# Tuning a nanobody against an FMN reductase-like protein

The target sequence comes from an NADPH-dependent FMN reductase-like domain-containing protein of Sphingomonadales: MTVIALSARRRSLASFENAYAVAIQLRENTGVDQFVVRTDNPIQPFRVSRCRPHHPESLLALVA

The starting binder is a nanobody (VHH): QVQLVESGGGLAKPGGSLRLSCVATGTLLSVDTAGWYRQAPGKDRELVAEIEYDGSTNYADSVKGRFTISRDDAKNAVYLQMSDLKSEDTAVYYCNIIETSSRGKARVYFFYWGQGTRVTVSS

A model of the two together, with the target as the first chain:
């Protein structure tokens, strides 16, 4: 079902989109580059950091 | 959603050659940098080669003169020609593509990774 699959994808992108939105705001507020990270923690799958991640976490986006 | 599909890995003899391919599914509008990384057992992932939007390349010292990276933006593909293979080249090879765009005053980079293709070099 295209509509159902799109809604599930939108919720997944919204979780990333929430972290991305936070990174944008932090970059604007602080003037410091922000990294959007996929964690290996299922409770907090995404996070925003001023530092480049190390394995096993992976870098998804940089806001500079 | 963009996915990267690697191919071309496998078994090779020392001195042999392999060509790795990485093709993105979906649409990439503004590829900034593409590259290959590798991870051998018990070691950290390391950069092997990268190629920027203007064709500028960077290679790890251990592969200079033996490996060549190239890109084909029309196909959203990046390639690694591996020649004069050595046992030290044994690793899982990962494709990386960095897409860039502007959002307000910020510059945003998106990082896409493949699942990896195994290369084994043994006699």
């Amino acid at each position: 079902m295209t509509v159902i699959a799109l809604s599930a994808r939108r919720r997944s992108l919204a979780s990333f989109e929430n972290a991305y939105a936070v990174a944008i705001q932090l970059r604007e507020n602080t003037g410091v580059d922000q990294f959007v990270v996929r964690t290996d923690n299922p409770i907090q799958p995404f996070r925003v950091s001023r530092c480049r991640p190390h394995h096993p976490e992976s870098l998804l986006a940089l806001v500079a | 959603q963009v996915q990267l599909v690697e191919s071309g890995g496998g078994l090779a003899k020392p001195g042999g050659s392999l060509r790795l391919s990485c093709v993105a599914t979906g649409t990439l509008l503004s590829v900034d940098t593409a590259g290959w990384y590798r991870q051998a057992p018990g070691k950290d992932r390391e950069l092997v080669a990268e190629i920027e939007y203007d064709g500028s390349t960077n290679y790890a010292d251990s592969v200079k003169g033996r490996f060549t990276i190239s890109r084909d933006d029309a196909k959203n593909a990046v390639y690694l020609q591996m020649s004069d293979l050595k046992s030290e080249d044994t690793a899982v090879y990962y494709c990386n593509i960095i897409e860039t765009s502007s959002r307000g005053k910020a510059r945003v980079y998106f990082f896409y990774w493949g699942q990896g293709t195994r290369v084994t070099v043994s006699s």

The site has a helical part, including target Phe16, Tyr20 and Ile24, and a hydrophobic strand running from Leu59 to Ala64. Numbering is sequential along each chain and follows no antibody scheme.

The nanobody meets this site with CDR3, its third binding loop. Binder Arg107, Tyr109 and Phe111 form backbone hydrogen bonds with target Ala64, Leu62 and Leu60, respectively, like neighboring strands in a sheet. Binder Arg103, Val108 and Phe110 reach toward the helix.

Every structure and binding effect described here is computed, and none has been measured. Each mutant is built from the running best and compared with it.

## 1. What do Ser101Lys and Arg103Gln do together?

Predicted affinity increases with this CDR3 pair. Binder Arg103 rests against target Ile24, and glutamine keeps that contact while adding a hydrogen bond to target Tyr20. Lys101 also grazes Tyr20, where serine makes no lasting contact. A tyrosine's hydroxyl offers polar side chains a plausible partner, but either substitution could account for the gain. Both enter the running best.

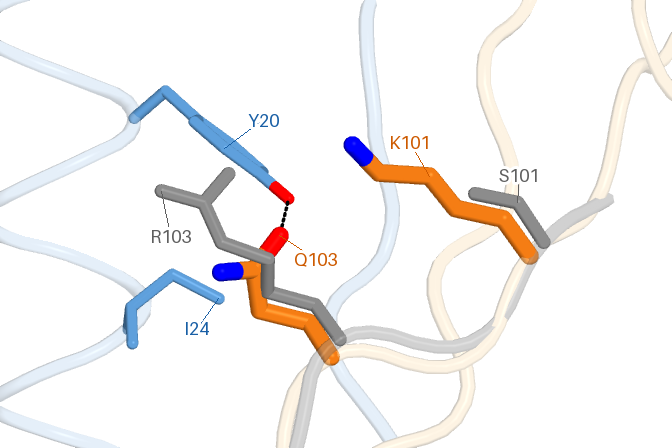
Arg103Gln and Ser101Lys, with old side chains in gray, new ones in orange, and target Tyr20 and Ile24 in blue. Only one of the repeated predictions is pictured each time, with dashes for its possible hydrogen bonds; a bond that most other predictions lack is treated as absent in the text.

## 2. How does Val108Pro with Phe111Val fare?

Computed binding goes down sharply, and the mutant is dropped. In the running best, binder Val108 touches target Tyr20 and Val63, while Phe111 lies across target Leu59, Leu60 and Ala61. The mutant cannot be placed reliably on the target. Proline tends to disrupt strands, and valine covers less surface than phenylalanine, so both may contribute.

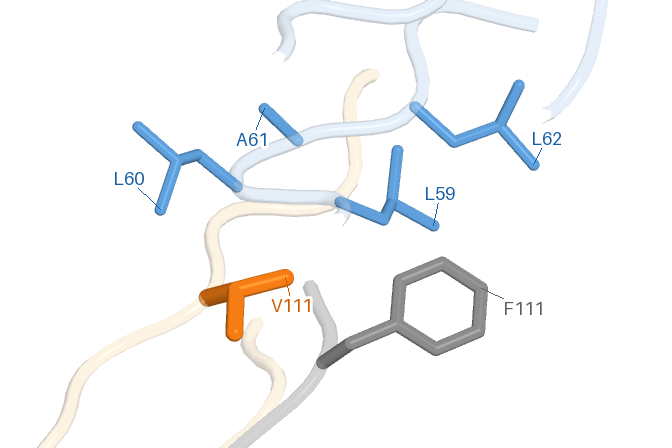
Phe111Val beside target Leu59, Leu60, Ala61 and Leu62.

## 3. What happens with Tyr109Ile?

This substitution brings a large decrease in predicted affinity, so tyrosine stays. Binder Tyr109 both leans on target Leu62 and pairs with its backbone, whereas isoleucine leaves the bound position uncertain. Isoleucine is hydrophobic and generally comfortable in strands, which suggests a problem of shape: a short, branched side chain may be a poor stand-in for a long, flat one.

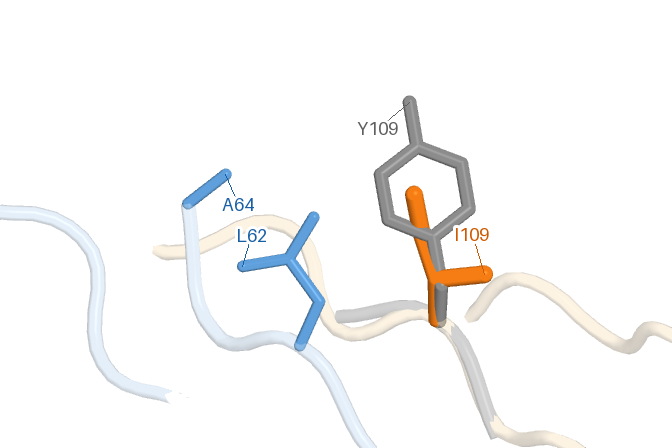
Tyr109Ile with target Leu62 and Ala64.

## 4. What is the effect of Thr100Leu and Gln103Val?

Computed binding goes down, and neither substitution is kept. Binder Val103 only brushes target Tyr20, giving up glutamine's hydrogen bond there and its contact with target Ile24. Position 100 has no stable partner on the target before or after. Further along the loop, binder Phe110 loses contact with target Ala61, hinting at a subtle rearrangement. The loss cannot be assigned to either substitution alone.

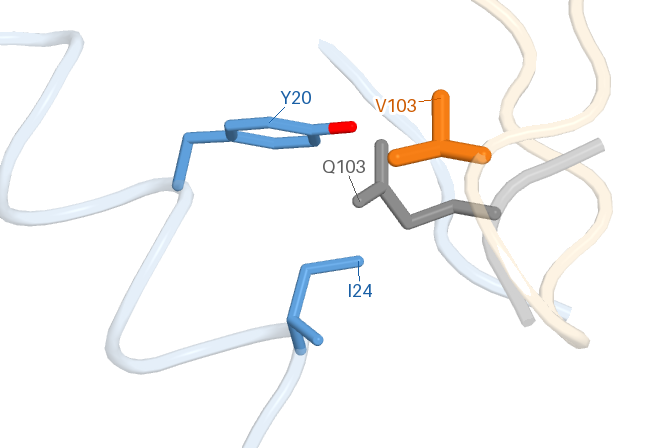
Gln103Val next to target Tyr20 and Ile24.

## 5. Where do Ala106Lys and Phe111Ile lead?

Predicted affinity decreases steeply, leaving the running best as it is. Binder Ala106 skims target Val63 and Ala64, and Phe111 covers the other end of that strand. With both replaced, no dependable complex emerges. Lysine brings a charge near hydrophobic residues and isoleucine lacks the broad ring, either of which could be the trouble.

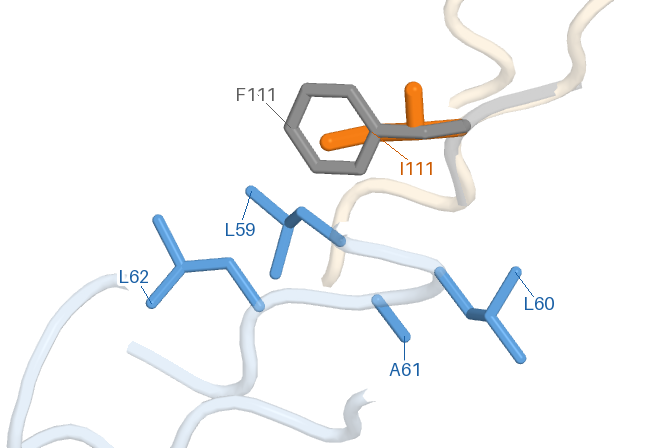
Phe111Ile, overlaid on the earlier design's pose, with target Leu59 through Leu62.

## 6. What does Leu29Ser change?

Computed binding goes up, and Ser29 joins the running best. This binder position lies in CDR1, where neither leucine nor serine keeps hold of the target. Its contacts therefore do not explain the gain, though an indirect effect on loop shape is possible.

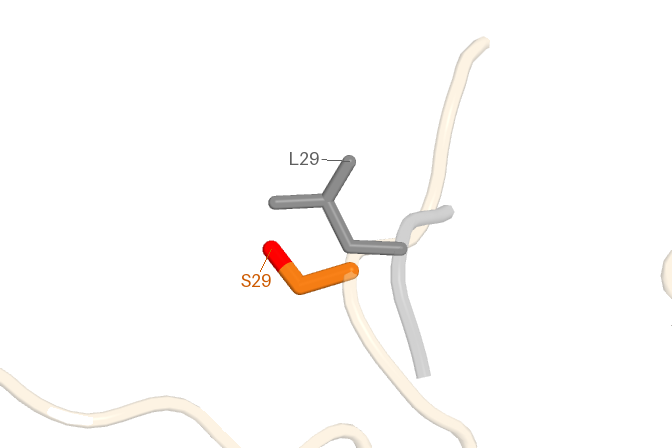
Leu29Ser, with no target residue close enough to draw.

## 7. What comes of Val108Leu with Phe111Ile?

The result is a large drop in computed binding, and the pair is discarded. Binder Val108 bridges target Tyr20 and Val63, and Phe111 spans target Leu59 through Leu62, but the mutant's placement is too uncertain to read contacts from. Both replacements are hydrophobic, so size and shape seem to matter in at least one position. Phe111Ile also appears in mutant 5, making it a suspect without isolating it.

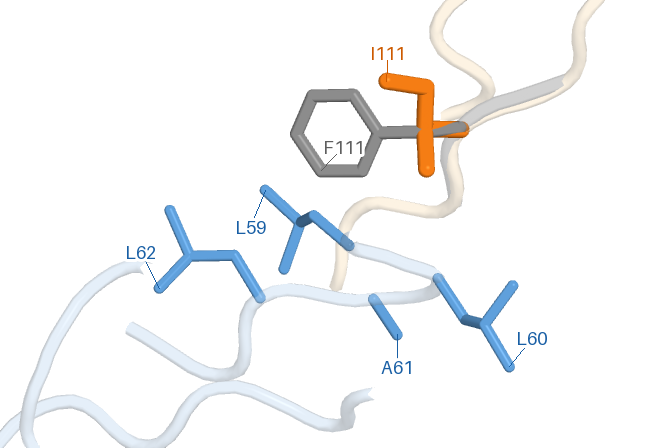
Phe111Ile and target Leu59 through Leu62, with the mutant superimposed on the earlier pose.

## 8. How do Arg107Leu and Phe110Ile play out?

Predicted affinity decreases greatly, so the running best stands. Binder Arg107 pairs with the backbone of target Ala64, while Phe110 nestles among target Phe16, Tyr20 and Ala61. The mutant docks differently, with Leu107 disengaged and Ile110 against target Val22. Losing the ring beside the target's aromatic residues is a plausible cause, although the change at 107 may share the blame.

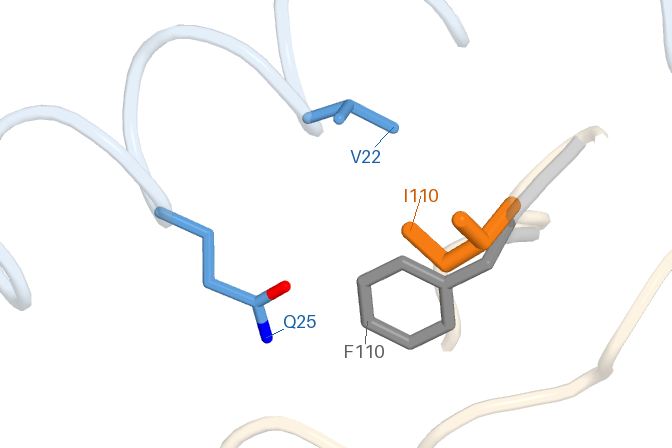
Phe110Ile near target Val22 and Gln25, with the old binder overlaid on the new pose.

## 9. What follows from Asp54Ser and Ala106Leu?

Predicted affinity increases, and both substitutions are carried forward. Where binder Ala106 only skims target Val63 and Ala64, leucine settles against Ile24, Arg27 and Val63, linking the target's helix and strand. Binder position 54, in CDR2, makes no persistent contact in either form. The added hydrophobic packing is the more visible explanation, but Leu106 is not tested alone.

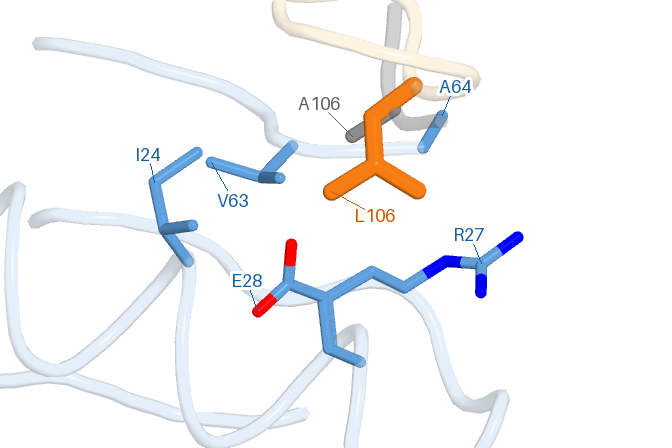
Ala106Leu among target Ile24, Arg27, Glu28, Val63 and Ala64.

## 10. What about Glu99Asp and Lys105Arg?

Computed binding stays about the same, and the pair is not adopted. Both substitutions preserve charge, and although they sit in CDR3, neither the old nor the new residues engage the target consistently.

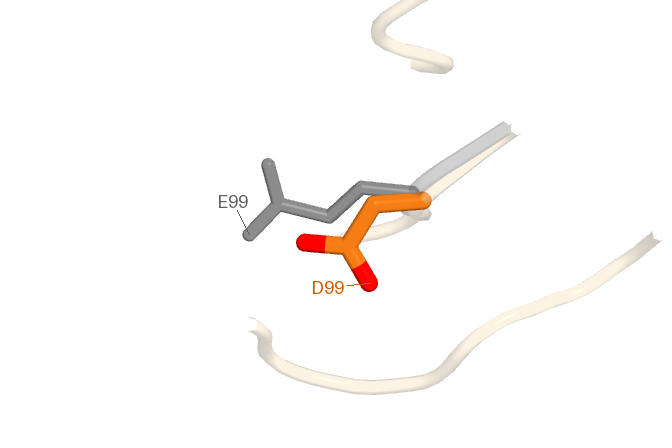
Glu99Asp, with no target residue within drawing distance.

## 11. How does the nanobody respond to Glu52Leu?

Predicted affinity is essentially unchanged, so Glu52 remains. Trading a charge for a hydrophobic side chain is a big chemical step, but neither residue at this CDR2 position has a regular partner on the target, which probably explains the indifference.

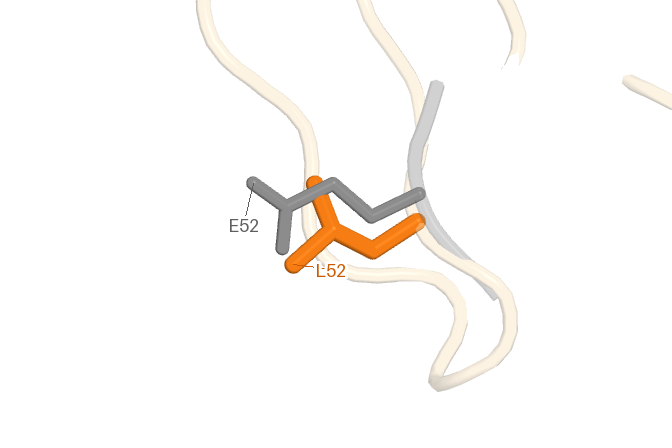
Glu52Leu, with no target residue near enough to show.

## 12. What do Glu99Asp and Gln103Val do together?

This combination leaves computed binding roughly level and is not kept. Binder position 99 stays out of the interface. Val103 loses the hydrogen bond to target Tyr20 and makes only glancing contact with it and Ile24. That bond appears dispensable in this running best, so the decrease in mutant 4 may reflect Thr100Leu or the different surrounding sequence.

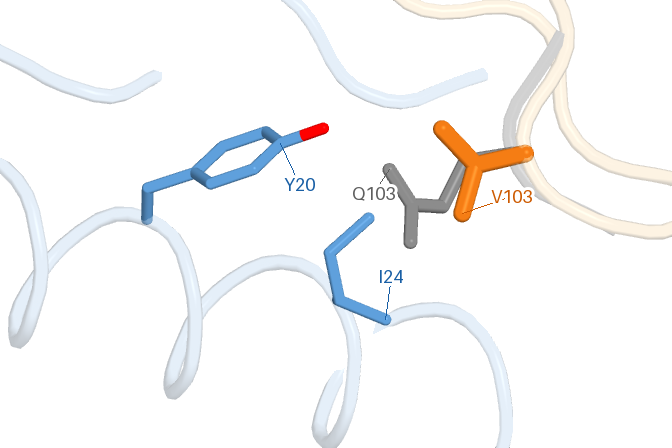
Gln103Val shown with target Tyr20 and Ile24.

## 13. How does Tyr53His with Gln103Val fare?

Predicted affinity holds about steady, and the running best is unchanged. Binder position 53, in CDR2, forms no lasting contact as tyrosine or histidine. Val103 again exchanges glutamine's hydrogen bond and packing for a light touch on target Tyr20 and Ile24. A hydrogen bond at an interface can be worth little overall, since water can often satisfy the same groups.

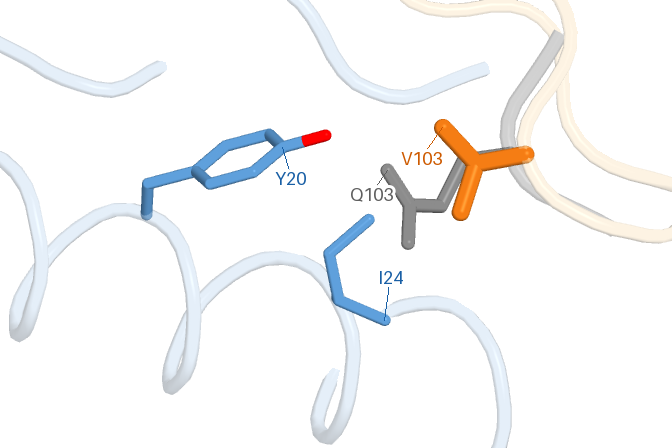
Target Tyr20 and Ile24 beside the Gln103Val substitution.

## 14. What is the effect of Tyr109Arg?

Computed binding goes down, and tyrosine is retained. Arginine preserves both the backbone hydrogen bond and the packing with target Leu62, so the contacts alone do not explain the loss. Its long stem may partly imitate tyrosine, which would fit a milder result than isoleucine's, while a rigid, uncharged ring still suits the target leucine better.

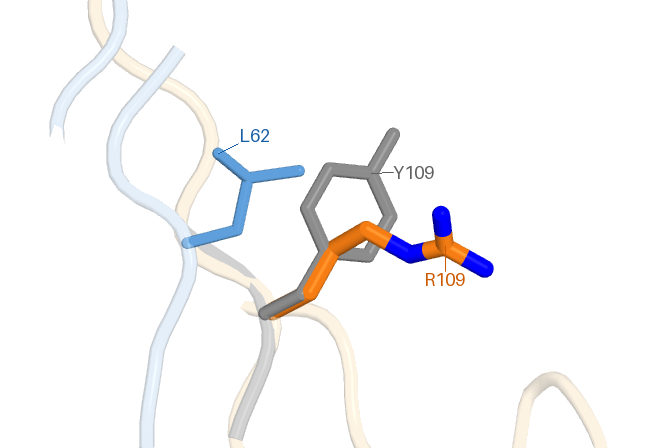
Tyr109Arg against target Leu62.

## 15. What happens with Phe110Tyr?

Predicted affinity decreases dramatically, and the mutant is set aside. Binder Phe110 fits against target Phe16, Tyr20 and Ala61, but tyrosine holds none of these contacts and the nanobody shifts position. The only chemical difference is a hydroxyl group. This suggests a snug, nonpolar pocket with no room or hydrogen-bond partner for the extra oxygen.

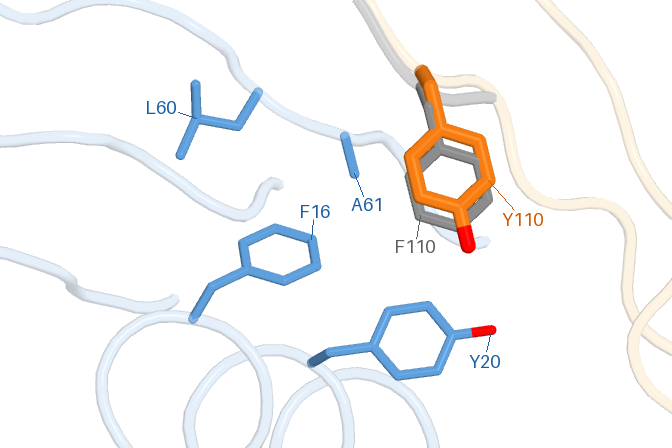
Phe110Tyr with target Phe16, Tyr20, Leu60 and Ala61.

## 16. What does Ser56Ile change?

Computed binding hardly moves, and Ser56 stays. Neither side chain at this CDR2 position settles on the target, so the extra hydrophobic surface apparently has nothing there to cover.

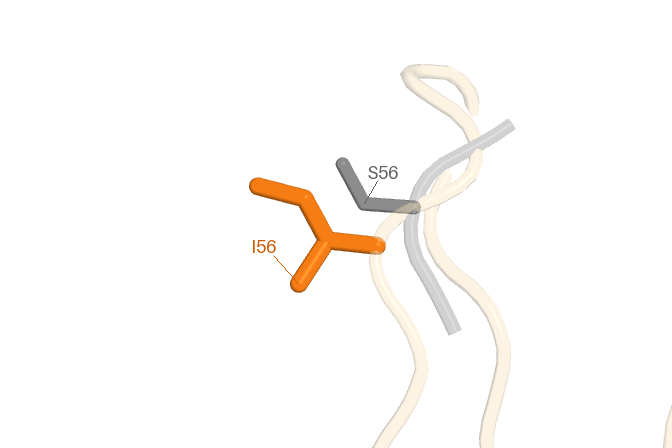
Ser56Ile, with the target too distant to be drawn.

## 17. Where do Phe110Leu and Phe111Val lead?

Predicted affinity decreases, so both phenylalanines remain. Binder Leu110 keeps target Tyr20 but loses Phe16 and Ala61. Val111 holds target Leu59 and Leu60, including the backbone hydrogen bond, but no longer reaches Ala61 or Leu62. Smaller side chains probably bury less of the site, though their shares of the loss cannot be separated. Since Val111 can still pair with the strand here, proline becomes a stronger suspect in mutant 2.

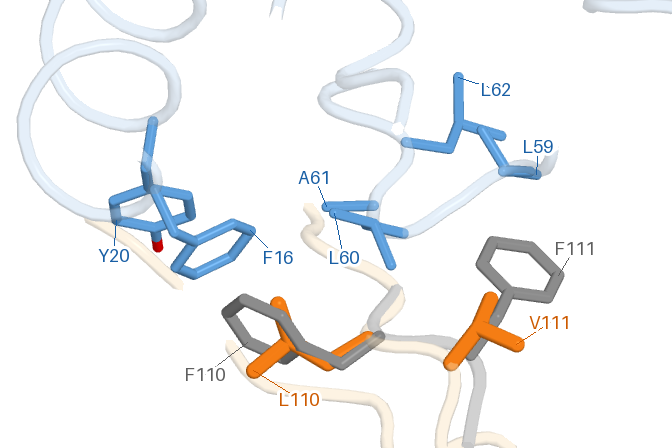
Phe110Leu and Phe111Val with target Phe16, Tyr20 and Leu59 through Leu62.

## 18. What does Tyr53His do by itself?

Computed binding is about the same, and the substitution is not taken up. Neither ring makes sustained contact with the target. This also argues against histidine hiding a cost of Gln103Val in mutant 13.

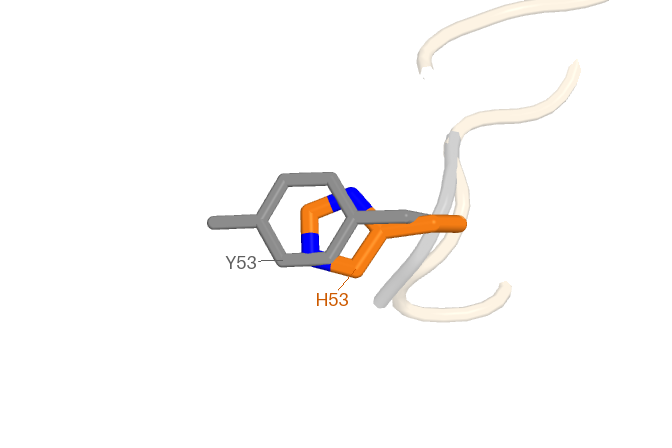
Tyr53His, with no target residue close enough to appear.

## The resulting design

The overall best is mutant 9, carrying Leu29Ser, Asp54Ser, Ser101Lys, Arg103Gln and Ala106Leu. Its predicted affinity is far higher than the starting design's, and its interface is modelled with confidence.

Its sequence is: QVQLVESGGGLAKPGGSLRLSCVATGTLSSVDTAGWYRQAPGKDRELVAEIEYSGSTNYADSVKGRFTISRDDAKNAVYLQMSDLKSEDTAVYYCNIIETKSQGKLRVYFFYWGQGTRVTVSS

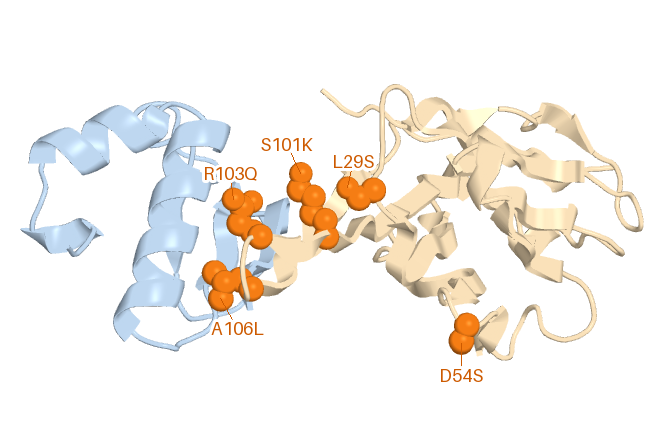
The whole final complex, with the target in pale blue, the binder in pale orange, and side chains that differ from the start as orange spheres.

## What this target wants from a binder

The predictions favor a CDR3 that pairs with the target strand, using the backbone of binder positions 107, 109 and 111 to hold target Ala64, Leu62 and Leu60. Side-chain shape matters along this stretch. The clearest preferences, backed by single substitutions, are phenylalanine at 110, against target Phe16, Tyr20 and Ala61, and tyrosine at 109, over target Leu62.

Paired substitutions point less firmly to a broad phenylalanine ring at binder position 111, a compact valine at 108, and a leucine at 106 long enough to reach target Ile24, Arg27 and Val63. Position 103 accepts glutamine or valine in the best design. Ser29 is favored for reasons the contacts leave open, while the CDR2 substitutions at 52, 53 and 56 make little difference.

For predicted affinity, the things to avoid are a hydroxyl on the ring at binder position 110, a branched or charged replacement at 109, smaller aliphatic residues in place of the phenylalanines, and probably proline within the pairing strand.